# Design review: an antibody Fv against Hfq

Target, the bacterial RNA-binding protein Hfq: MAAVNIQDNVLQYLKSEREIIKIFLMKGFQIQGTVIDFDTFVILLESEGKKQLIYKHAISTIQLPDNFNLTA

Starting antibody Fv: VH: QVQLQQPGAELVKPGTSMKLSCKASGYTFTDYLMHWVKQRPGQGLEWIGMIDPEDDTIKYNENFKSKATLTVDKSSSTAYMQFSSLTSEDSAVYYCVRGRLSDSSRSIGFMYWGQGTTLTVSS VL: DIVLTQSPASLAVSLGQRATISCRASESVDDKYGSSLHWYQQKPGQPPKLLIFRVLLLKSGIPVRFSGSGSRTDFTLTINPVEADDVATYYCHQDYKSPATFGSGTKLEIK

Folding the sequences together gives this model.
Amino acid sequence: MAAVNIQDNVLQYLKSEREIIKIFLMKGFQIQGTVIDFDTFVILLESEGKKQLIYKHAISTIQLPDNFNLTA
Amino acid sequence: QVQLQQPGAELVKPGTSMKLSCKASGYTFTDYLMHWVKQRPGQGLEWIGMIDPEDDTIKYNENFKSKATLTVDKSSSTAYMQFSSLTSEDSAVYYCVRGRLSDSSRSIGFMYWGQGTTLTVSS
Amino acid sequence: DIVLTQSPASLAVSLGQRATISCRASESVDDKYGSSLHWYQQKPGQPPKLLIFRVLLLKSGIPVRFSGSGSRTDFTLTINPVEADDVATYYCHQDYKSPATFGSGTKLEIK
Repeated sequence: MAAVNIQDNVLQYLKSEREIIKIFLMKGFQIQGTVIDFDTFVILLESEGKKQLIYKHAISTIQLPDNFNLTA
Repeated sequence: QVQLQQPGAELVKPGTSMKLSCKASGYTFTDYLMHWVKQRPGQGLEWIGMIDPEDDTIKYNENFKSKATLTVDKSSSTAYMQFSSLTSEDSAVYYCVRGRLSDSSRSIGFMYWGQGTTLTVSS
Repeated sequence: DIVLTQSPASLAVSLGQRATISCRASESVDDKYGSSLHWYQQKPGQPPKLLIFRVLLLKSGIPVRFSGSGSRTDFTLTINPVEADDVATYYCHQDYKSPATFGSGTKLEIK
């Protein structure tokens, strides 16, 4: 069974490019910011000059930048 | 916008030394590795080496270790490659390339290239 | 050094058809997250342009008719359908081991 590489590679790209993204949390809350770092369980996001540690299990959707394409 | 600005062309005589520049803008210069790539006319691409602008850590391709010296100037966000004793074999296009984050363990490829400097070594 | 062997060295493809370019590495370029192998397009007088990174991820702005596949030592770039704008030289690239290396290139033409 191959490791799931899509999530990690997308987050690495977002961190590298400092792209502004919108994260939808469970129950409909949302936050917009740039990915500073991440690991298996969390994303460190900078939003309006403040850093927030967001647990991945609290995320329903990450809205990726316009024109982002994946082919796998 | 990430930009890497290089002079378009340089003409030099054999046996001289030359310092090529690459001025970076649109990002935090010290956060990303800087690479240099050689391409001779009608030929493929050769990786020369890379430098981490944060701490001046350098890796060279062994084929270029005696030919090229990589440096950076943090205050001007500029990377340099200096040649020792140029020969006609050094005539090529030289690209600077922004690499991965210096604190990342994995590459996402070479996304940003300078336009290249065409170096001609001719007597 | 990891040698990347591309085949064919050149090919001519009719508009609307499929082009397939192979890249074979002399040793594995896999890490624990996939393969550190990338594809570039280069047109005369221009720097290489990243098409696909880490085998199968399409760089933003690149048309979806470009795709990549493979693992370990065997990799493929596919262009389907081929359009006139695709006339260029294509390179594979590994940066798993130092020194980073590029394939010898594949020139695509329209017949």

The site centers on Hfq's N-terminal helix. In the starting model, the heavy chain's CDR-H3 lies along Asp8, Gln12, Tyr13, Lys15, Ser16 and Glu17, while CDR-H1 reaches Ser16 and Arg18. The light chain meets Asp8, Asn9 and Tyr13, and its CDR-L2 extends to the C-terminal tail at Asn69, Leu70 and Thr71.

Antibody residues carry H: or L: for the heavy or light chain and are numbered sequentially along each; unprefixed residues belong to Hfq. Each round is compared with the reference, the best design up to that point. All structures and outcomes here come from computation, not measurement.

## 1. L:Y33Q

L:Tyr33, in CDR-L1, rests against Asp8. L:Y33Q on the target: a probable wash, so the reference stands.

The glutamine still touches Asp8, hydrogen-bonds to Asn5 and makes backbone hydrogen bonds with Asn5 and Asn9. H:Ile108 also picks up Ser16. These contacts bring no clear gain, perhaps because they only offset the loss of the ring.

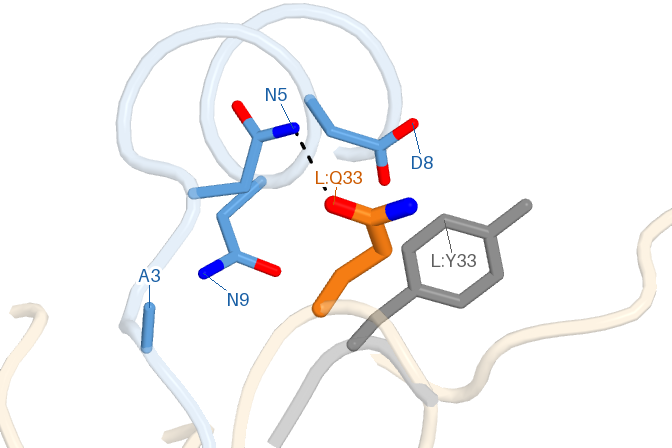
L:Y33Q beside Ala3, Asn5, Asp8 and Asn9, with the old side chain in gray, the new one in orange and target residues in blue. Each close-up shows one of several predicted models, with close polar atoms joined by dashes; the text counts only contacts that most of the models share.

## 2. H:R98Y

Consider H:R98Y, which replaces the CDR-H3 arginine that forms a salt bridge with Glu17. It is predicted to hurt binding and is dropped.

The model cannot place the variant reliably. Tyrosine has no positive charge to offer the carboxylate, so the lost ion pair is the likely cost.

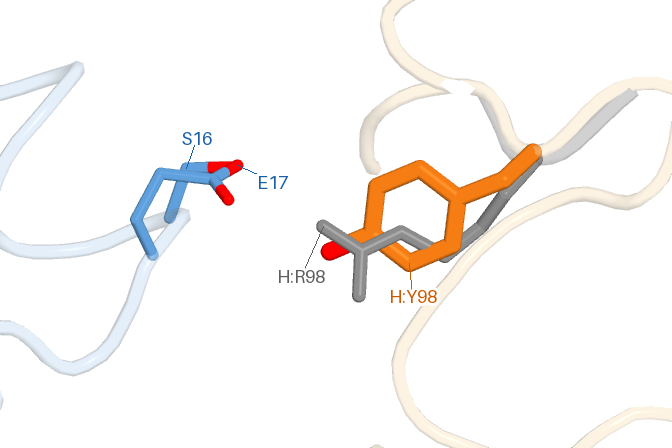
H:R98Y near Ser16 and Glu17, with the variant laid onto the earlier design's pose.

## 3. H:D31E + H:L101V + L:Y33W

H:Asp31 in CDR-H1 pairs with Arg18, H:Leu101 in CDR-H3 lies against Lys15 and Ser16, and L:Tyr33 touches Asp8. With these substitutions, binding would probably be compromised, and the reference stays.

No dependable pose emerges. A longer acid, a shorter branched side chain and a bulkier ring could each disturb the fit, but their effects cannot be separated.

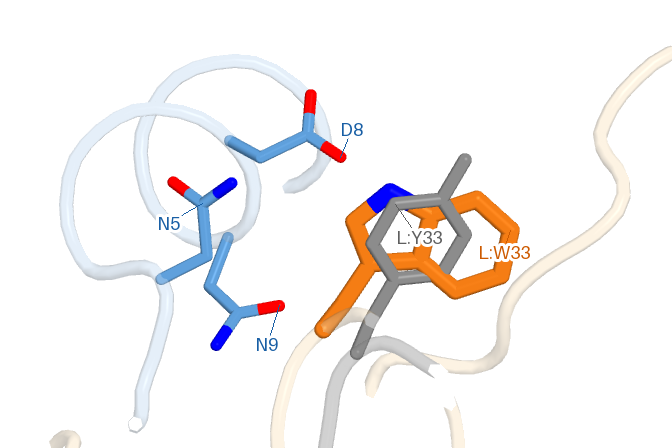
L:Y33W with Asn5, Asp8 and Asn9.

## 4. L:L57F

L:Leu57, in CDR-L2, sits against Asn9 and Leu70. Given L:L57F, the variant is expected to surpass the reference in binding, and it becomes the new reference.

Phenylalanine keeps both neighbors and adds Val4 and Phe68. The larger ring probably fills more of the mainly hydrophobic space where the helix meets the two ends of the target chain.

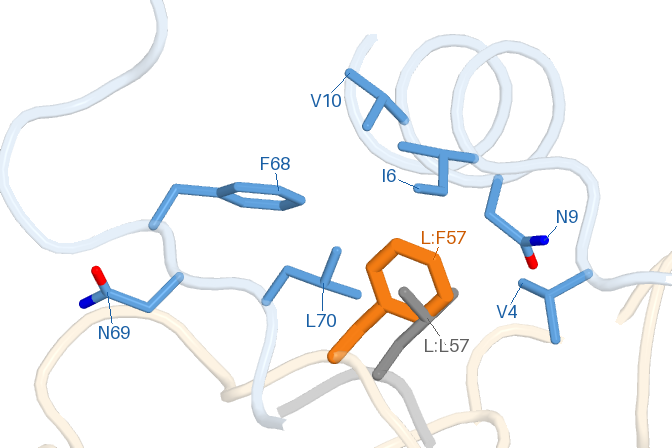
L:L57F among Val4, Ile6, Asn9, Val10, Phe68, Asn69 and Leu70.

## 5. L:D30S

L:Asp30, in CDR-L1, only grazes Met1. L:D30S on the target: probably no real change in binding, and it is not kept.

Serine brushes Ala2 just as lightly. This position seems too peripheral for the loss of its charge to matter.

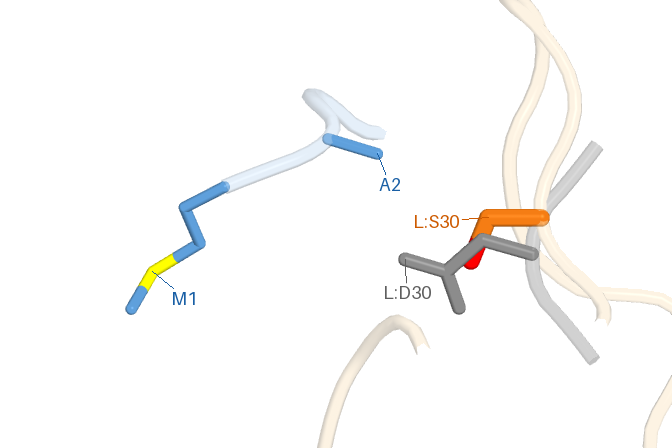
L:D30S near Met1 and Ala2.

## 6. H:R106I + H:I108L + L:Y33Q

In CDR-H3, H:Arg106 forms a salt bridge with Asp8 and leans on Gln12, while H:Ile108 touches Tyr13 and Ser16. In the current reference, L:Tyr33 contacts Asn5 and Asp8 and already makes backbone hydrogen bonds with Asn5 and Asn9. The combination is predicted to help binding, and all three substitutions carry forward.

H:Ile106 lies against Asn9 and Gln12, and H:Leu108 against Gln12 and Tyr13. L:Gln33 keeps the tyrosine's contacts, while L:Phe57 loses Val4. Nonpolar packing along the helix may outweigh the Asp8 salt bridge, since exposed ion pairs often contribute little. L:Y33Q was about neutral alone, which points toward the heavy-chain pair without isolating either substitution.

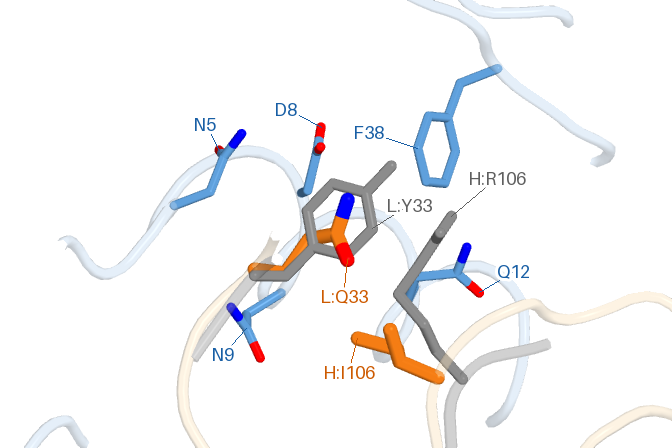
L:Y33Q and H:R106I with Asn5, Asp8, Asn9, Gln12 and Phe38.

## 7. L:F57A

L:Phe57 now nestles against Asn9, Phe68 and Leu70. If L:F57A were made, binding would probably be severely compromised, so phenylalanine stays.

The complex no longer has a convincing pose. A methyl group presumably leaves the hydrophobic space unfilled. Together with round 4, this suggests that the position rewards nonpolar bulk.

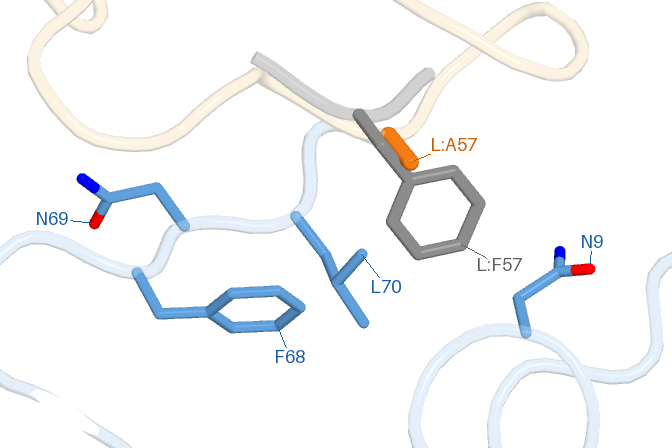
L:F57A with Asn9, Phe68, Asn69 and Leu70.

## 8. H:L101T + H:L108W + L:F57V

H:Leu101 covers Lys15 and Ser16, H:Leu108 covers Gln12 and Tyr13, and L:Phe57 meets Asn9, Phe68 and Leu70. Given these substitutions, the variant is expected to fall far short of the reference in binding and is set aside.

Its placement is uncertain. Shrinking L:Phe57 fits the loss in round 7, but threonine's smaller, more polar side chain or crowding by tryptophan could also contribute.

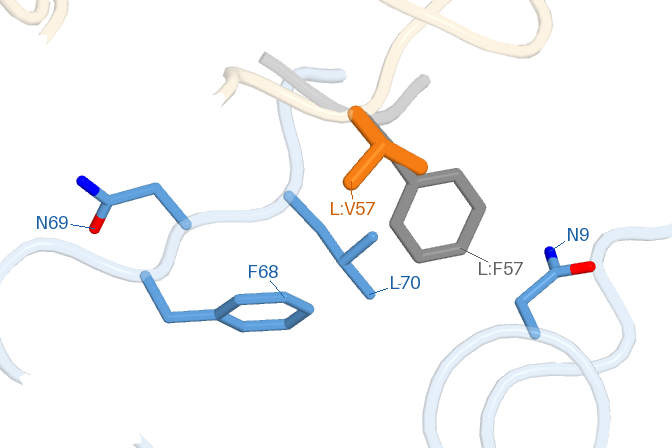
L:F57V with Asn9, Phe68, Asn69 and Leu70.

## 9. L:Q33Y + L:L56S

L:Gln33 touches Asn5 and Asp8, with backbone hydrogen bonds to Asn5 and Asn9. L:Leu56, in CDR-L2, rests on Val4 and bonds to Thr71 through its backbone. L:Q33Y + L:L56S on the target: probable impairment, so neither is kept.

The backbone bonds survive at both positions, but tyrosine loses the packing against Asn5 and serine loses Val4, which L:Phe57 regains. Since tyrosine and glutamine were about equal in round 1, the missing leucine is the likelier cause, though it is not tested alone.

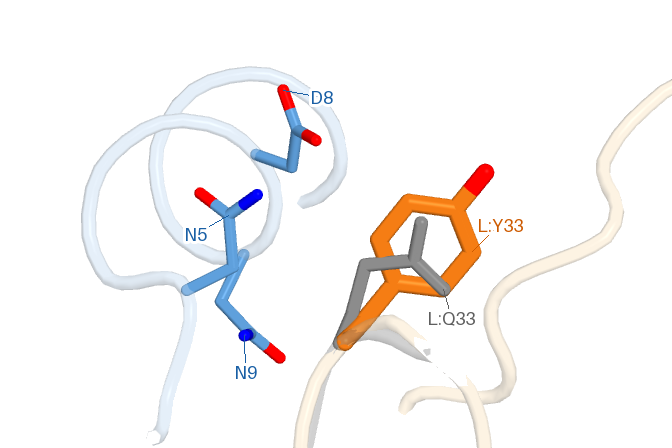
L:Q33Y with Asn5, Asp8 and Asn9.

## 10. L:R54S + L:S60H

Next is L:R54S + L:S60H, both in CDR-L2, where L:Arg54 hydrogen-bonds to Asn9 and L:Ser60 makes only glancing contact with Asn67. The pair is predicted to hurt binding badly and is dropped.

L:Ser54 still bonds to Asn9, and L:His60 settles against Asn67. H:Ile106 shifts from Asn9 to Asp8, and L:Phe57 gains Val4. These modest changes do not explain so large a loss.

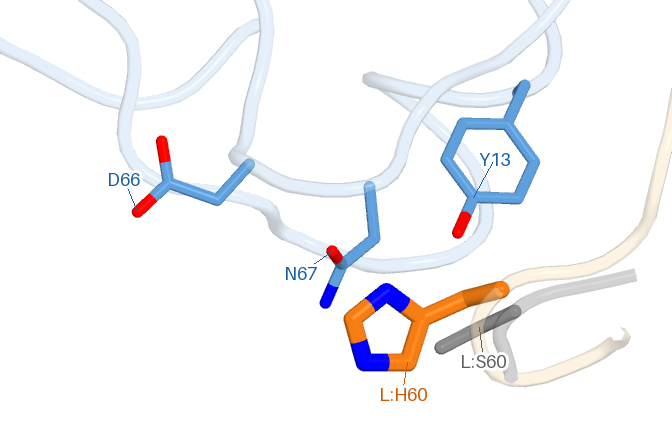
L:S60H near Tyr13, Asp66 and Asn67.

## 11. L:R54H + L:L56N + L:S60H

Along CDR-L2, L:Arg54 bonds to Asn9, L:Leu56 engages Val4 and Thr71, and L:Ser60 skims Asn67. With all three replaced, binding would probably be much weaker, and the reference is unchanged.

The model finds no reliable arrangement. This variant shares the loss of L:Arg54 and the gain of L:His60 with round 10, and a polar residue at L:56 with round 9. Any of these could be responsible.

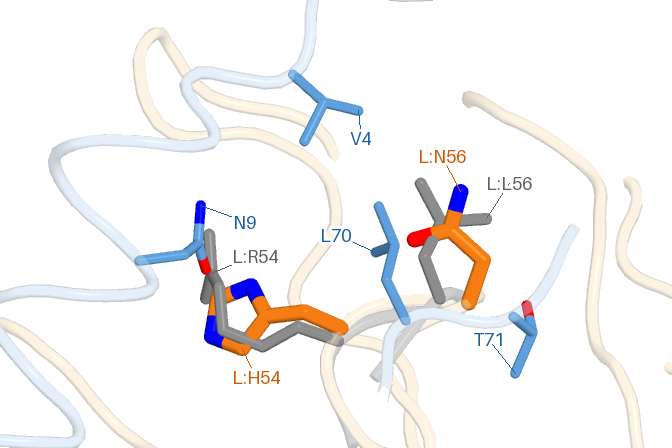
L:L56N and L:R54H near Val4, Asn9, Leu70 and Thr71, with the variant laid onto the earlier design's pose.

## 12. H:R98S + H:Y112I + L:S60V

H:Arg98 pairs with Glu17, and H:Tyr112, also in CDR-H3, hydrogen-bonds to and lies against the same glutamate. L:Ser60 sits at the edge of Asn67. Given these substitutions, expected binding falls well below that of the reference, and none is retained.

The pose is unresolved. Removing both the charge and the tyrosine hydroxyl that serve Glu17 is a plausible cause, consistent with round 2. The share due to L:S60V is unknown.

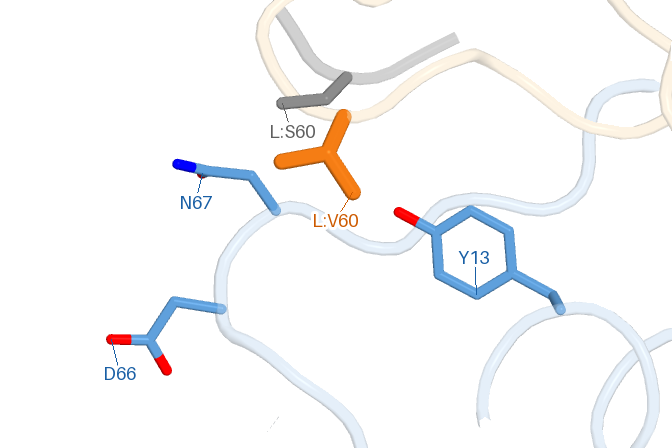
L:S60V near Tyr13, Asp66 and Asn67.

## 13. H:D31S + L:R54P + L:F57H

H:Asp31 forms a salt bridge with Arg18, L:Arg54 bonds to Asn9, and L:Phe57 contacts Asn9, Phe68 and Leu70. This set on the target: probable severe impairment, so the reference holds.

No trustworthy pose results. Serine removes a charge, proline may distort CDR-L2, and histidine puts a smaller, polar ring among hydrophobic neighbors. Each is a possible contributor.

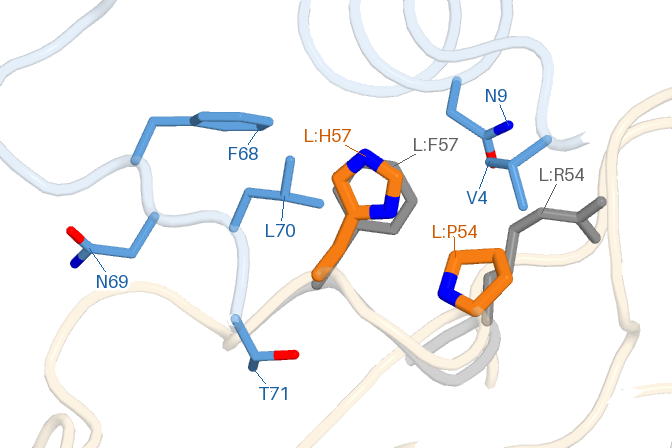
L:F57H and L:R54P near Val4, Asn9, Phe68, Asn69, Leu70 and Thr71, with the variant laid onto the earlier design's pose.

## 14. H:D103T + L:F53W

Consider H:D103T + L:F53W. H:Asp103, in CDR-H3, pairs with Lys15 but also lies near the like-charged Asp37, and the framework residue L:Phe53 touches Tyr13. The pair is predicted to help binding and gives the new reference.

H:Thr103 holds Lys15 through a backbone hydrogen bond, while L:Trp53 spans Asn9, Tyr13 and Phe68. Relief of charge repulsion, broader aromatic packing or both may account for the gain.

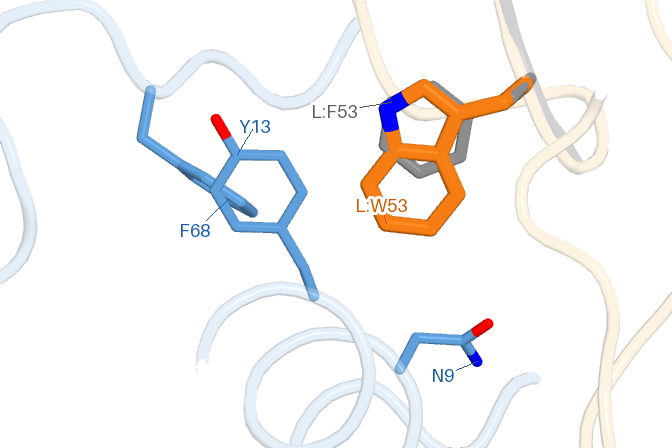
L:F53W with Asn9, Tyr13 and Phe68.

## 15. H:S104G + H:Y112H + L:R54L

H:Ser104, in CDR-H3, hydrogen-bonds to Gln12, H:Tyr112 bonds to and rests on Glu17, and L:Arg54 bonds to Asn9. If these substitutions were made, binding would probably be sharply reduced, so they are not adopted.

Glycine makes no lasting contact, and leucine only grazes Asn9. Histidine keeps the Glu17 bond but not the packing, which H:Met111 picks up. The H:Asp31–Arg18, H:Thr103–Lys15 and H:Leu108–Gln12 contacts also disappear. This suggests a general loosening along the helix that cannot be assigned to one substitution.

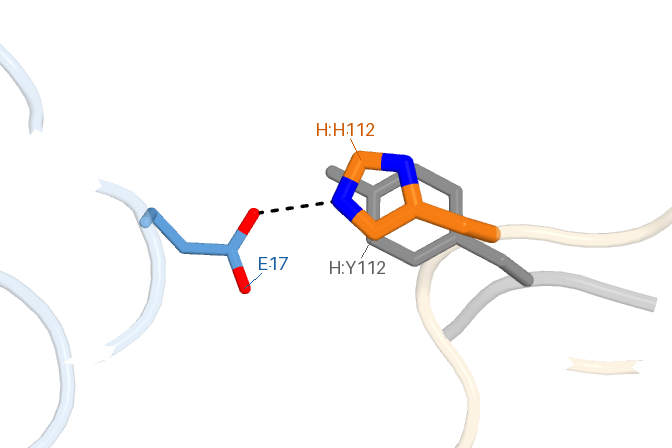
H:Y112H beside Glu17.

## The best design

The best design is the one from round 14: VH: QVQLQQPGAELVKPGTSMKLSCKASGYTFTDYLMHWVKQRPGQGLEWIGMIDPEDDTIKYNENFKSKATLTVDKSSSTAYMQFSSLTSEDSAVYYCVRGRLSTSSISLGFMYWGQGTTLTVSS VL: DIVLTQSPASLAVSLGQRATISCRASESVDDKQGSSLHWYQQKPGQPPKLLIWRVLFLKSGIPVRFSGSGSRTDFTLTINPVEADDVATYYCHQDYKSPATFGSGTKLEIK

It carries H:D103T + H:R106I + H:I108L + L:Y33Q + L:F53W + L:L57F. It is predicted to bind far better than the starting Fv, although confidence in the modelled interface is only moderate.

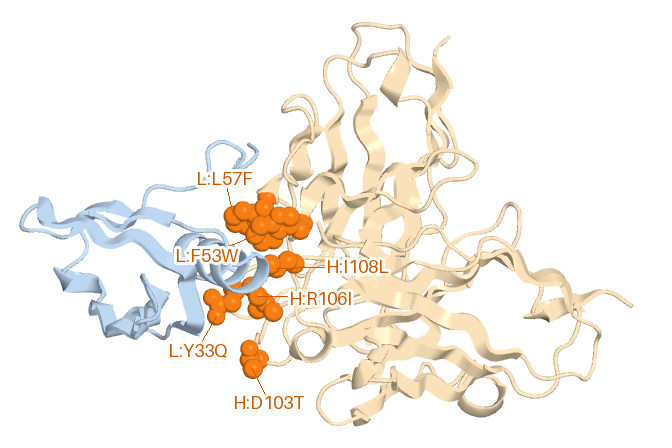
The whole final complex, with Hfq in pale blue, the Fv in pale orange and the side chains that differ from the start as orange spheres.

## What Hfq wants from a binder

The predictions most clearly favor a large hydrophobic ring at L:57, against Val4, Asn9, Phe68 and Leu70. Phenylalanine outperforms leucine there, and alanine costs heavily. They also favor a positive charge facing Glu17, supplied by H:Arg98 and accompanied by H:Tyr112.

With evidence only from combined substitutions, they favor tryptophan at L:53 against Tyr13 and Phe68, aliphatic side chains at H:106 and H:108 along the helix, and neutral threonine at H:103 near Lys15 and Asp37. The starting salt bridges to Asp8 and Lys15 appear dispensable.

Keeping L:Arg54 and H:Ser104 as hydrogen-bond partners for Asn9 and Gln12, H:Asp31 opposite Arg18, and the leucines at L:56 and H:101 is the cautious choice. Every variant altering them is predicted to bind worse, though none is tested alone. There is more freedom at L:30, which tolerates serine, and at L:33, where tyrosine and glutamine make the same backbone bonds.

Above all, the predictions argue against shrinking the side chain at L:57 or leaving Glu17 without its charged partner.